# Designing a minibinder for bacterial acyl carrier protein

The target is bacterial acyl carrier protein: MSVDLDNNAIIRRVAEIVIFELKLQEVTADTFDPDLDLVDELGIDSMDLATIALALQDEYDIEIDEDDYPGLKTISLIAHYIEKRLTGNPSAN

The starting binder is: SPEEELIEEIEEIVEEVRELLEEDIDEAEEFVEELLEEMNAEQRFLLLFLISLKYGRRNPEVRRMVRRLDARYIDPRDSWRLAKRYAPRFR

Every structure and outcome here is a computed prediction, untested by experiment.

## Around target Asp45 and Ser46

Our first mutant swaps binder aspartate 70 to histidine and serine 79 to asparagine. Asp70 rests against target Asp45 and Ser46, hydrogen bonding to the serine's backbone and side chain, while Ser79 only grazes that serine. Should we consider this a downgrade from our baseline, the starting design?

Result: Yes, a large predicted downgrade. The mutant cannot be placed reliably on the target, so we have no new contacts to inspect, and either swap could be responsible.

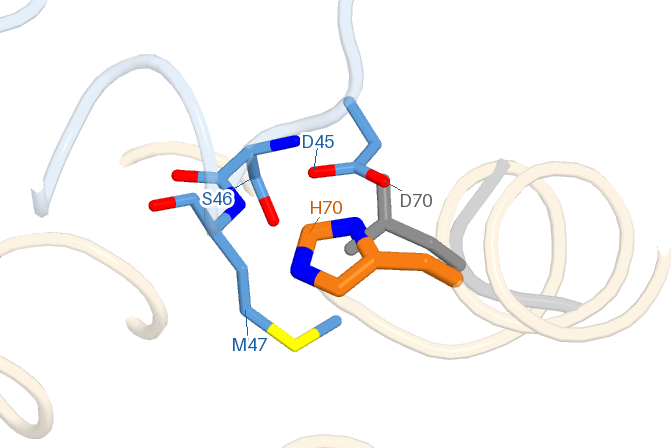
Aspartate 70 to histidine, overlaid on the earlier pose, with the old side chain gray, the new one orange, and target Asp45, Ser46 and Met47 blue. The close-ups each come from a single predicted structure, whose polar contacts are dashed; the discussion ignores those that don't recur across predictions.

Now take binder arginine 57 to tyrosine with aspartate 70 to asparagine. Arg57, in a loop, just brushes target Lys23, and Asp70 holds target Ser46. Is this better, worse or the same?

Result: Far worse, by prediction. Again no dependable placement emerges. Both mutants replace Asp70, which raises a suspicion, though neither isolates it.

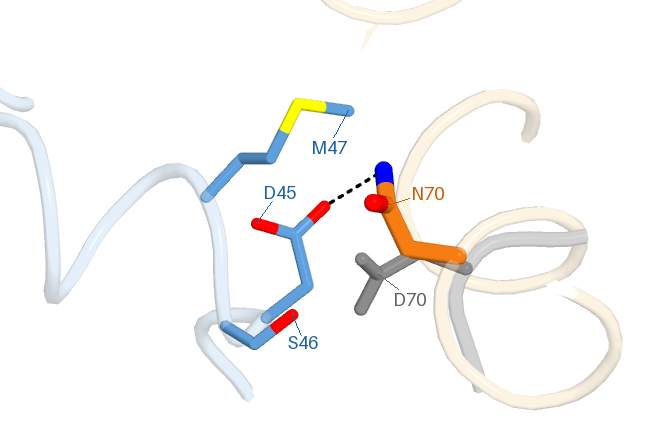
Aspartate 70 to asparagine, beside target Asp45, Ser46 and Met47.

Binder Ser52, in helix 3, makes no lasting contact with the target. Does serine 52 to lysine improve recognition?

Result: Yes, predicted recognition improves, and this mutant becomes the baseline. Lys52 lies against target Asp45 and forms salt bridges with it and Asp48. A long, positive side chain probably reaches acidic groups that serine cannot. Elsewhere, binder Ser79 settles against target Ser46 and binder Lys84 against target Leu54, while binder Arg91 loses its salt bridge to target Asp58.

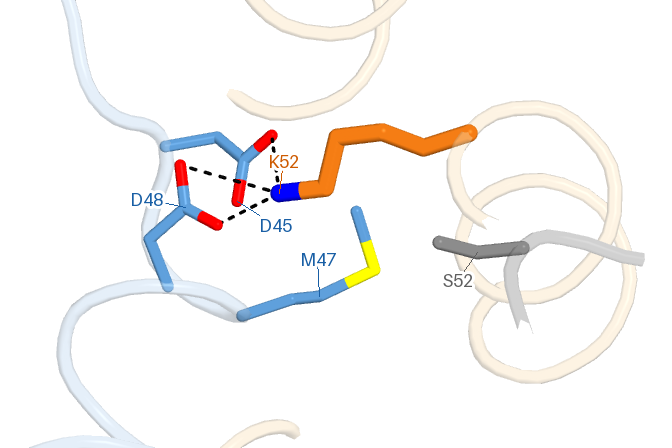
Serine 52 to lysine, with target Asp45, Met47 and Asp48.

Suppose we swap binder lysine 52 to arginine and aspartate 70 to asparagine, changing the partners of that acidic pair and of target Ser46. Is that a downgrade?

Result: Yes, a large one is predicted. Arg52 keeps the salt bridges but fits less closely against target Asp45. Asn70 still bonds to the side chain of target Ser46, but no longer to its backbone. Either loss may contribute.

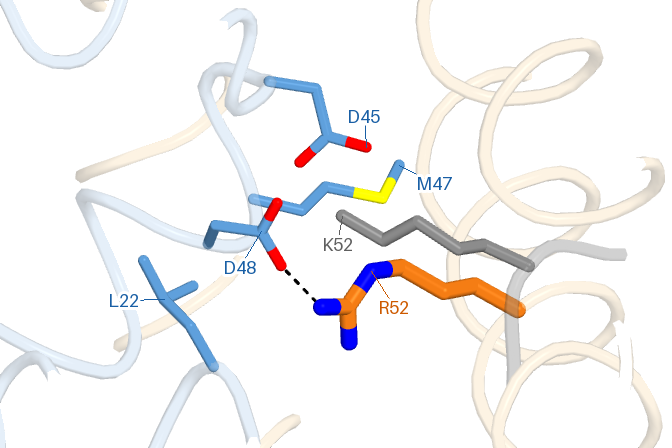
Lysine 52 to arginine, near target Leu22, Asp45, Met47 and Asp48.

## The target surface from Ala50 to Tyr69

Binder Trp80, in helix 5, covers target Ala50, Ala53, Leu54, Gln57, Ile64, Glu66 and Tyr69, and hydrogen bonds to the Ile64 backbone. Binder Arg67, in helix 4, bonds to the backbone of target Val39, pairs with Asp40 and touches Gly43. Is arginine 67 to isoleucine with tryptophan 80 to tyrosine better, worse or the same?

Result: Worse, in the prediction. Tyr80 keeps the backbone bond and adds a hydrogen bond to target Gln57, but loses Ala50. Ile67 merely skims target Gly43 and Asp45. The smaller ring may cover this surface less well, although we cannot separate the swaps.

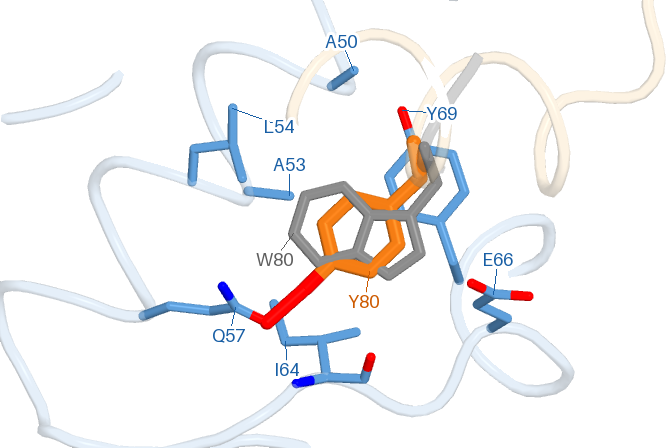
Tryptophan 80 to tyrosine, among target residues including Ala50, Gln57 and Ile64.

Does binder tryptophan 80 to methionine, on that same surface, improve recognition when combined with aspartate 70 to serine, opposite target Ser46?

Result: No, modelled recognition worsens. Met80 loses target Leu54, Gln57 and Ile64, and Ser70 makes none of the aspartate's hydrogen bonds. Binder Ile74 now meets target Met47, and binder Pro76 gains a backbone hydrogen bond to target Tyr69, but these apparently do not compensate.

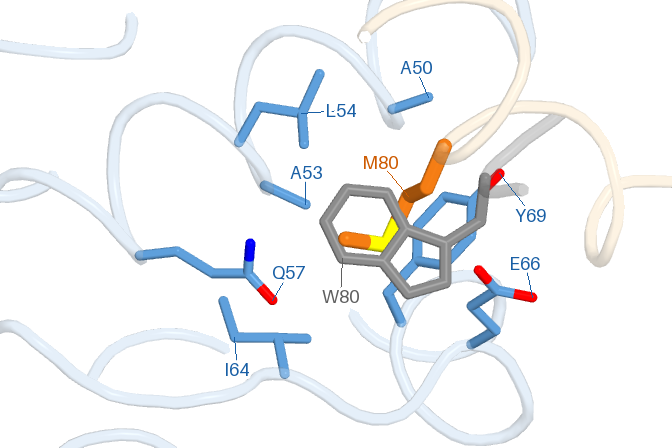
Tryptophan 80 to methionine, with target Ala50, Leu54, Ile64, Tyr69 and their neighbours.

## From target Val39 to Asp48

Binder Phe45, in helix 3, leans on target Met47, next to the serine held by binder Asp70. Should phenylalanine 45 to isoleucine with aspartate 70 to histidine count as a downgrade?

Result: Yes, a large computed downgrade. Ile45 still meets target Met47 and His70 keeps the hydrogen bonds to target Ser46, but the binder shifts. Its Ala83 and Tyr86 reach target Met47, while its Arg77 loses a salt bridge to target Asp67. Perhaps the bulkier histidine makes those bonds only by disturbing the wider fit.

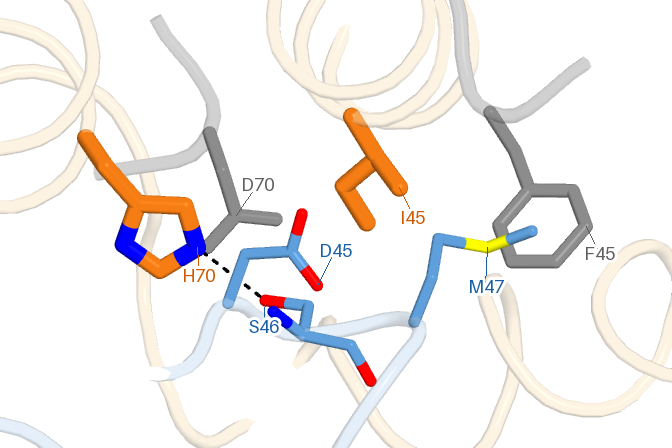
Aspartate 70 to histidine and phenylalanine 45 to isoleucine, by target Asp45, Ser46 and Met47.

What about binder aspartate 70 to asparagine alone, which keeps a similar shape against target Asp45 and Ser46 but removes the charge? Better, worse or the same?

Result: Predicted binding is worse. Asn70 retains the hydrogen bonds but sits less snugly on target Ser46, and binder Arg77 again loses its salt bridge. A charged carboxylate probably accepts those bonds more strongly than an amide does. The earlier mutant that also carries Arg52 falls further, suggesting that arginine adds a cost of its own.

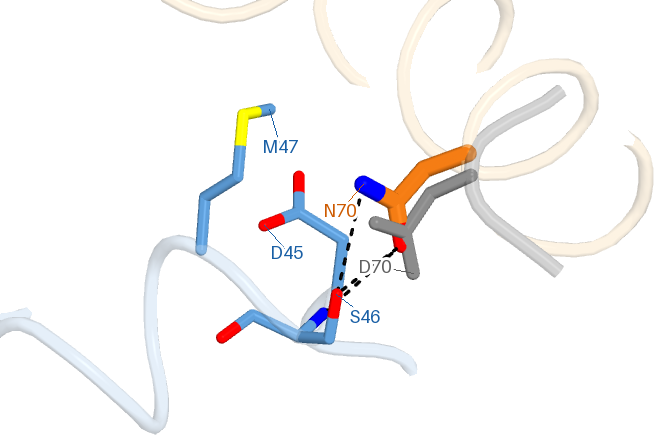
Aspartate 70 to asparagine, facing target Asp45, Ser46 and Met47.

Binder Phe49 touches target Met47, and binder Lys52 pairs with target Asp45 and Asp48. Does phenylalanine 49 to tyrosine with lysine 52 to aspartate improve recognition?

Result: No, predicted recognition worsens greatly. Tyr49 stays on the methionine, but Asp52 gives up the salt bridges and puts a negative charge near target Asp45. Repulsion is a likely cause, despite a new pairing between binder Arg63 and target Asp48.

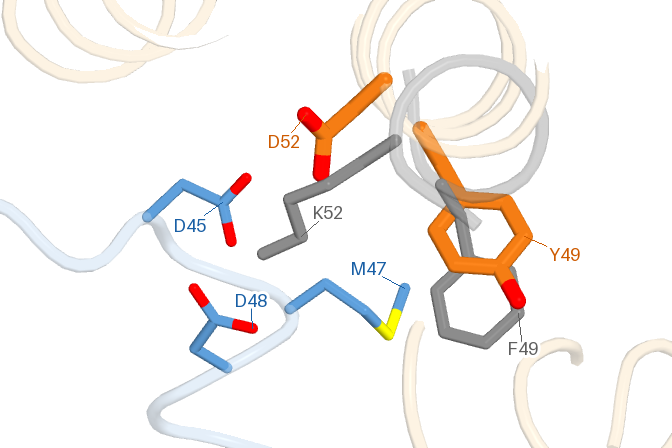
Lysine 52 to aspartate and phenylalanine 49 to tyrosine, with target Asp45, Met47 and Asp48.

Return to binder Arg67 and its contacts with target Val39, Asp40 and Gly43. Is arginine 67 to lysine a downgrade?

Result: No, the prediction is essentially a lateral move, and the baseline stays. Lys67 keeps only the contact with target Gly43. The lost polar interactions seem to be worth little, perhaps because water competes for them.

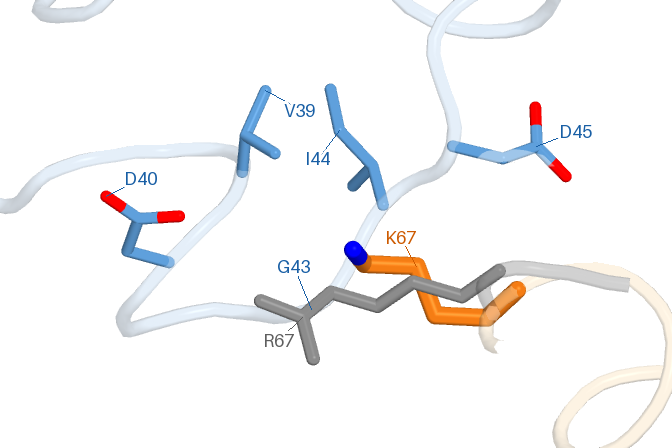
Arginine 67 to lysine, alongside target Val39, Asp40 and Gly43.

Next come binder phenylalanine 45 to leucine, against target Met47, and aspartate 70 to serine, against target Asp45 and Ser46. Is this mutant better, worse or the same?

Result: Far worse, as computed. Leu45 maintains the methionine contact, but Ser70 scarcely reaches target Ser46, and binder Ser79 loses its hydrogen bond to that residue too. Serine is probably too short to stand in for aspartate, though the leucine may share the blame.

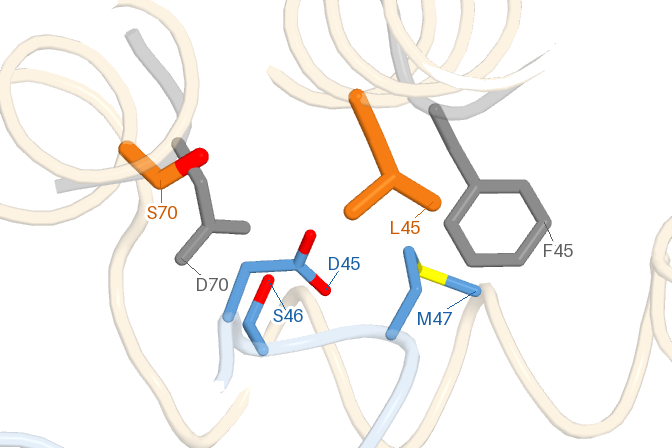
Aspartate 70 to serine and phenylalanine 45 to leucine, near target Asp45, Ser46 and Met47.

Binder Glu27, in helix 2, has no regular target partner, whereas binder Phe49 has target Met47. Does glutamate 27 to alanine with phenylalanine 49 to tyrosine improve recognition?

Result: No, predicted recognition is about the same, and we keep the baseline. Ala27 stays out of contact and Tyr49 preserves the aromatic contact with the methionine. Since tyrosine appears tolerated, Asp52 becomes the likelier culprit in the earlier pair.

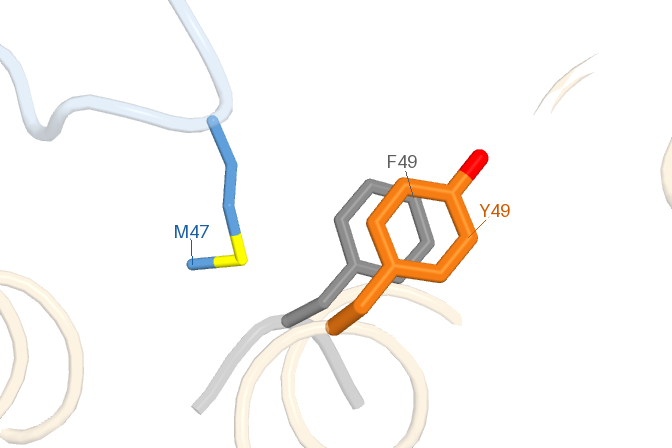
Phenylalanine 49 to tyrosine, next to target Met47.

Consider binder arginine 67 to glycine with isoleucine 74 to methionine. Arg67 reaches target Val39, Asp40 and Gly43, while Ile74, in a loop, lightly touches target Ser46. Is this a downgrade?

Result: No, essentially a sideways step in the prediction, and neither swap is kept. Gly67 only grazes target Asp45, and Met74 remains marginal. Binder Asp70 now sits near the like charge of target Asp45 with no evident net penalty. The arginine side chain seems dispensable in this setting.

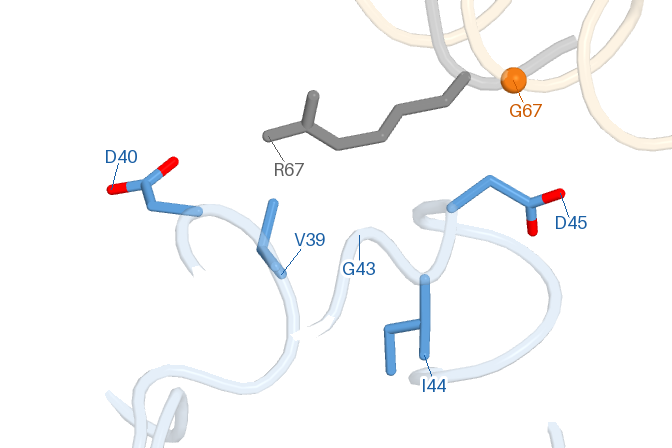
Arginine 67 to glycine, with target Val39, Asp40, Gly43 and Asp45.

## Along the target helix from Ser46 to Leu54

Binder Ala87, in helix 5, hardly reaches target Leu54, and binder Phe49 rests on target Met47. Is alanine 87 to isoleucine with phenylalanine 49 to tyrosine better, worse or the same?

Result: Better, by prediction, and both swaps join Lys52 in the baseline. Ile87 fits against target Leu54, Tyr49 stays on target Met47, and binder Lys84 gains a salt bridge with target Glu66. Tyr49 brings no gain alongside Ala27, so the likelier explanation is that the larger hydrophobic side chain at 87 fills a gap.

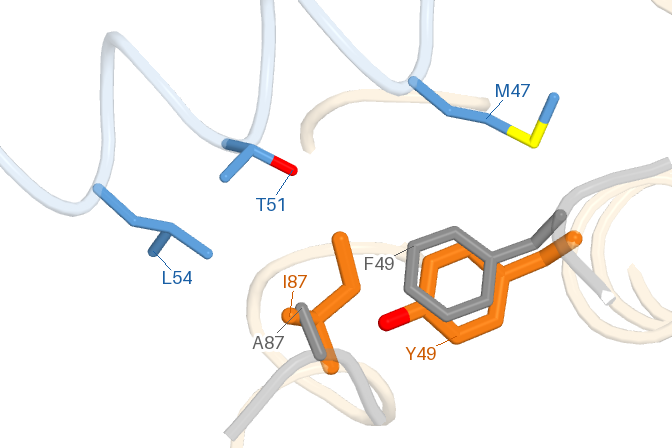
Alanine 87 to isoleucine and phenylalanine 49 to tyrosine, with target Met47, Thr51 and Leu54.

Binder Leu21 lies in helix 1, without any persistent target contact. Does leucine 21 to isoleucine improve recognition?

Result: No, modelled recognition is essentially unaffected, so leucine stays. Ile21 makes no contact either, and a conservative swap away from the interface presumably changes little.

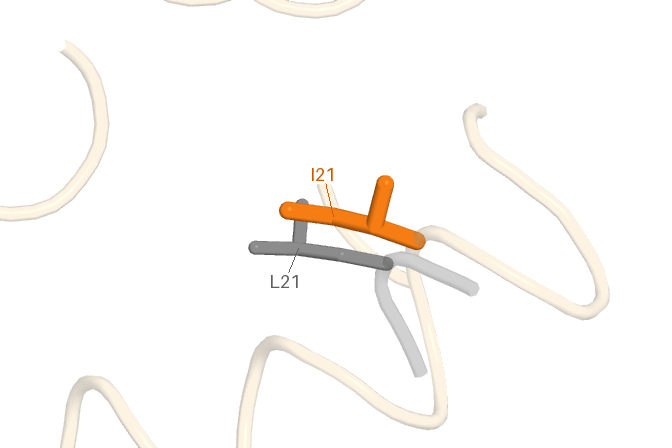
Leucine 21 to isoleucine, with no target residue near enough to show.

Binder Ser79 hydrogen bonds to target Ser46, while Leu82, also in binder helix 5, has no stable target contact. Should we call serine 79 to alanine with leucine 82 to phenylalanine a downgrade?

Result: No, a predicted upgrade, and both swaps enter the baseline. Ala79 only brushes target Ser46 and Ala50, and Phe82 stays off the target, so their own contacts do not explain the gain. Binder Arg81, however, now lies against target Glu66 and forms a salt bridge with it. Alanine's preference for helices or altered internal packing might position helix 5 better, but neither swap is isolated.

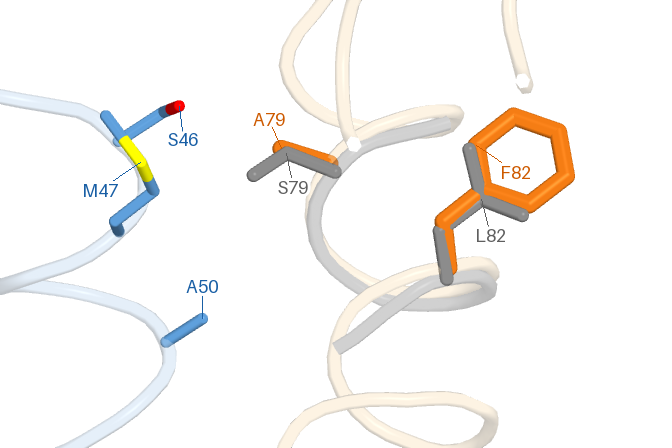
Serine 79 to alanine and leucine 82 to phenylalanine, with target Ser46, Met47 and Ala50.

Binder Arg67 now touches target Gly43 and bonds to its backbone, and binder Ile87 sits on target Leu54. Is arginine 67 to valine with isoleucine 87 to alanine better, worse or the same?

Result: Predicted binding is worse. Val67 makes only glancing contact with target Gly43 and Asp45, Ala87 hardly reaches target Leu54, and binder Arg81 loses its salt bridge. Since position 67 tolerates lysine and glycine in an earlier baseline, the lost hydrophobic contact is a plausible cause. Still, valine and isoleucine at 67 both appear in poorer mutants, so branching near the backbone may also hurt.

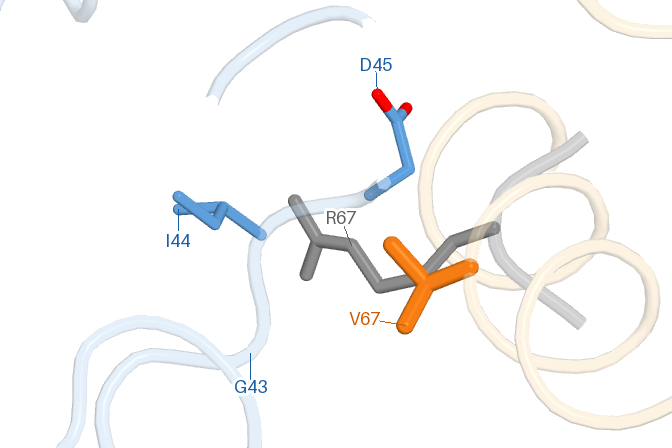
Arginine 67 to valine, beside target Gly43, Ile44 and Asp45.

## The whole interface

The best design, predicted to be far better than the start, combines phenylalanine 49 to tyrosine, serine 52 to lysine, serine 79 to alanine, leucine 82 to phenylalanine and alanine 87 to isoleucine.

Its sequence is: SPEEELIEEIEEIVEEVRELLEEDIDEAEEFVEELLEEMNAEQRFLLLYLIKLKYGRRNPEVRRMVRRLDARYIDPRDAWRFAKRYIPRFR

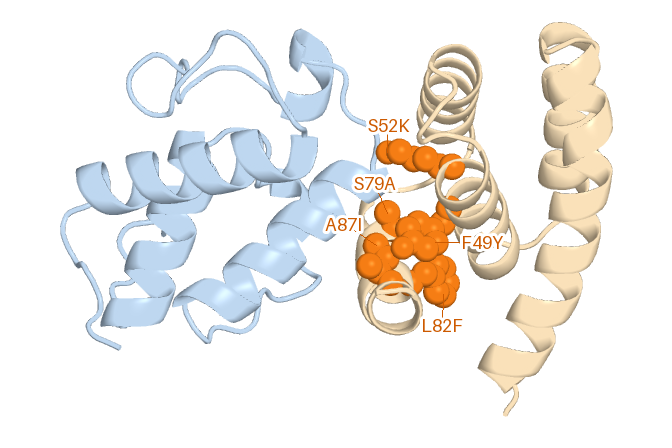
The final complex, with the target pale blue, the binder pale orange and side chains that differ from the start as orange spheres.

So what does this target want? Around its Ser46, the predictions favor aspartate at binder position 70 to accept hydrogen bonds, and lysine at 52 to pair with target Asp45 and Asp48. Target Met47 takes hydrophobic or aromatic partners, here binder Phe45, Leu48 and Tyr49.

Along binder helix 5, they favor a broad tryptophan ring at 80 and a substantial hydrophobic side chain such as isoleucine at 87, both reaching target Leu54. Positive residues complete this face, with binder Arg77 meeting target Asp67, and binder Arg81 and Lys84 meeting target Glu66. Binder Ala79 and Phe82 are favored as a pair.

The predictions argue against replacing binder Asp70, even with asparagine, and against a negative charge at 52. More tentatively, because the evidence comes from paired swaps, they discourage smaller side chains at binder positions 80 and 87, and valine or isoleucine at 67.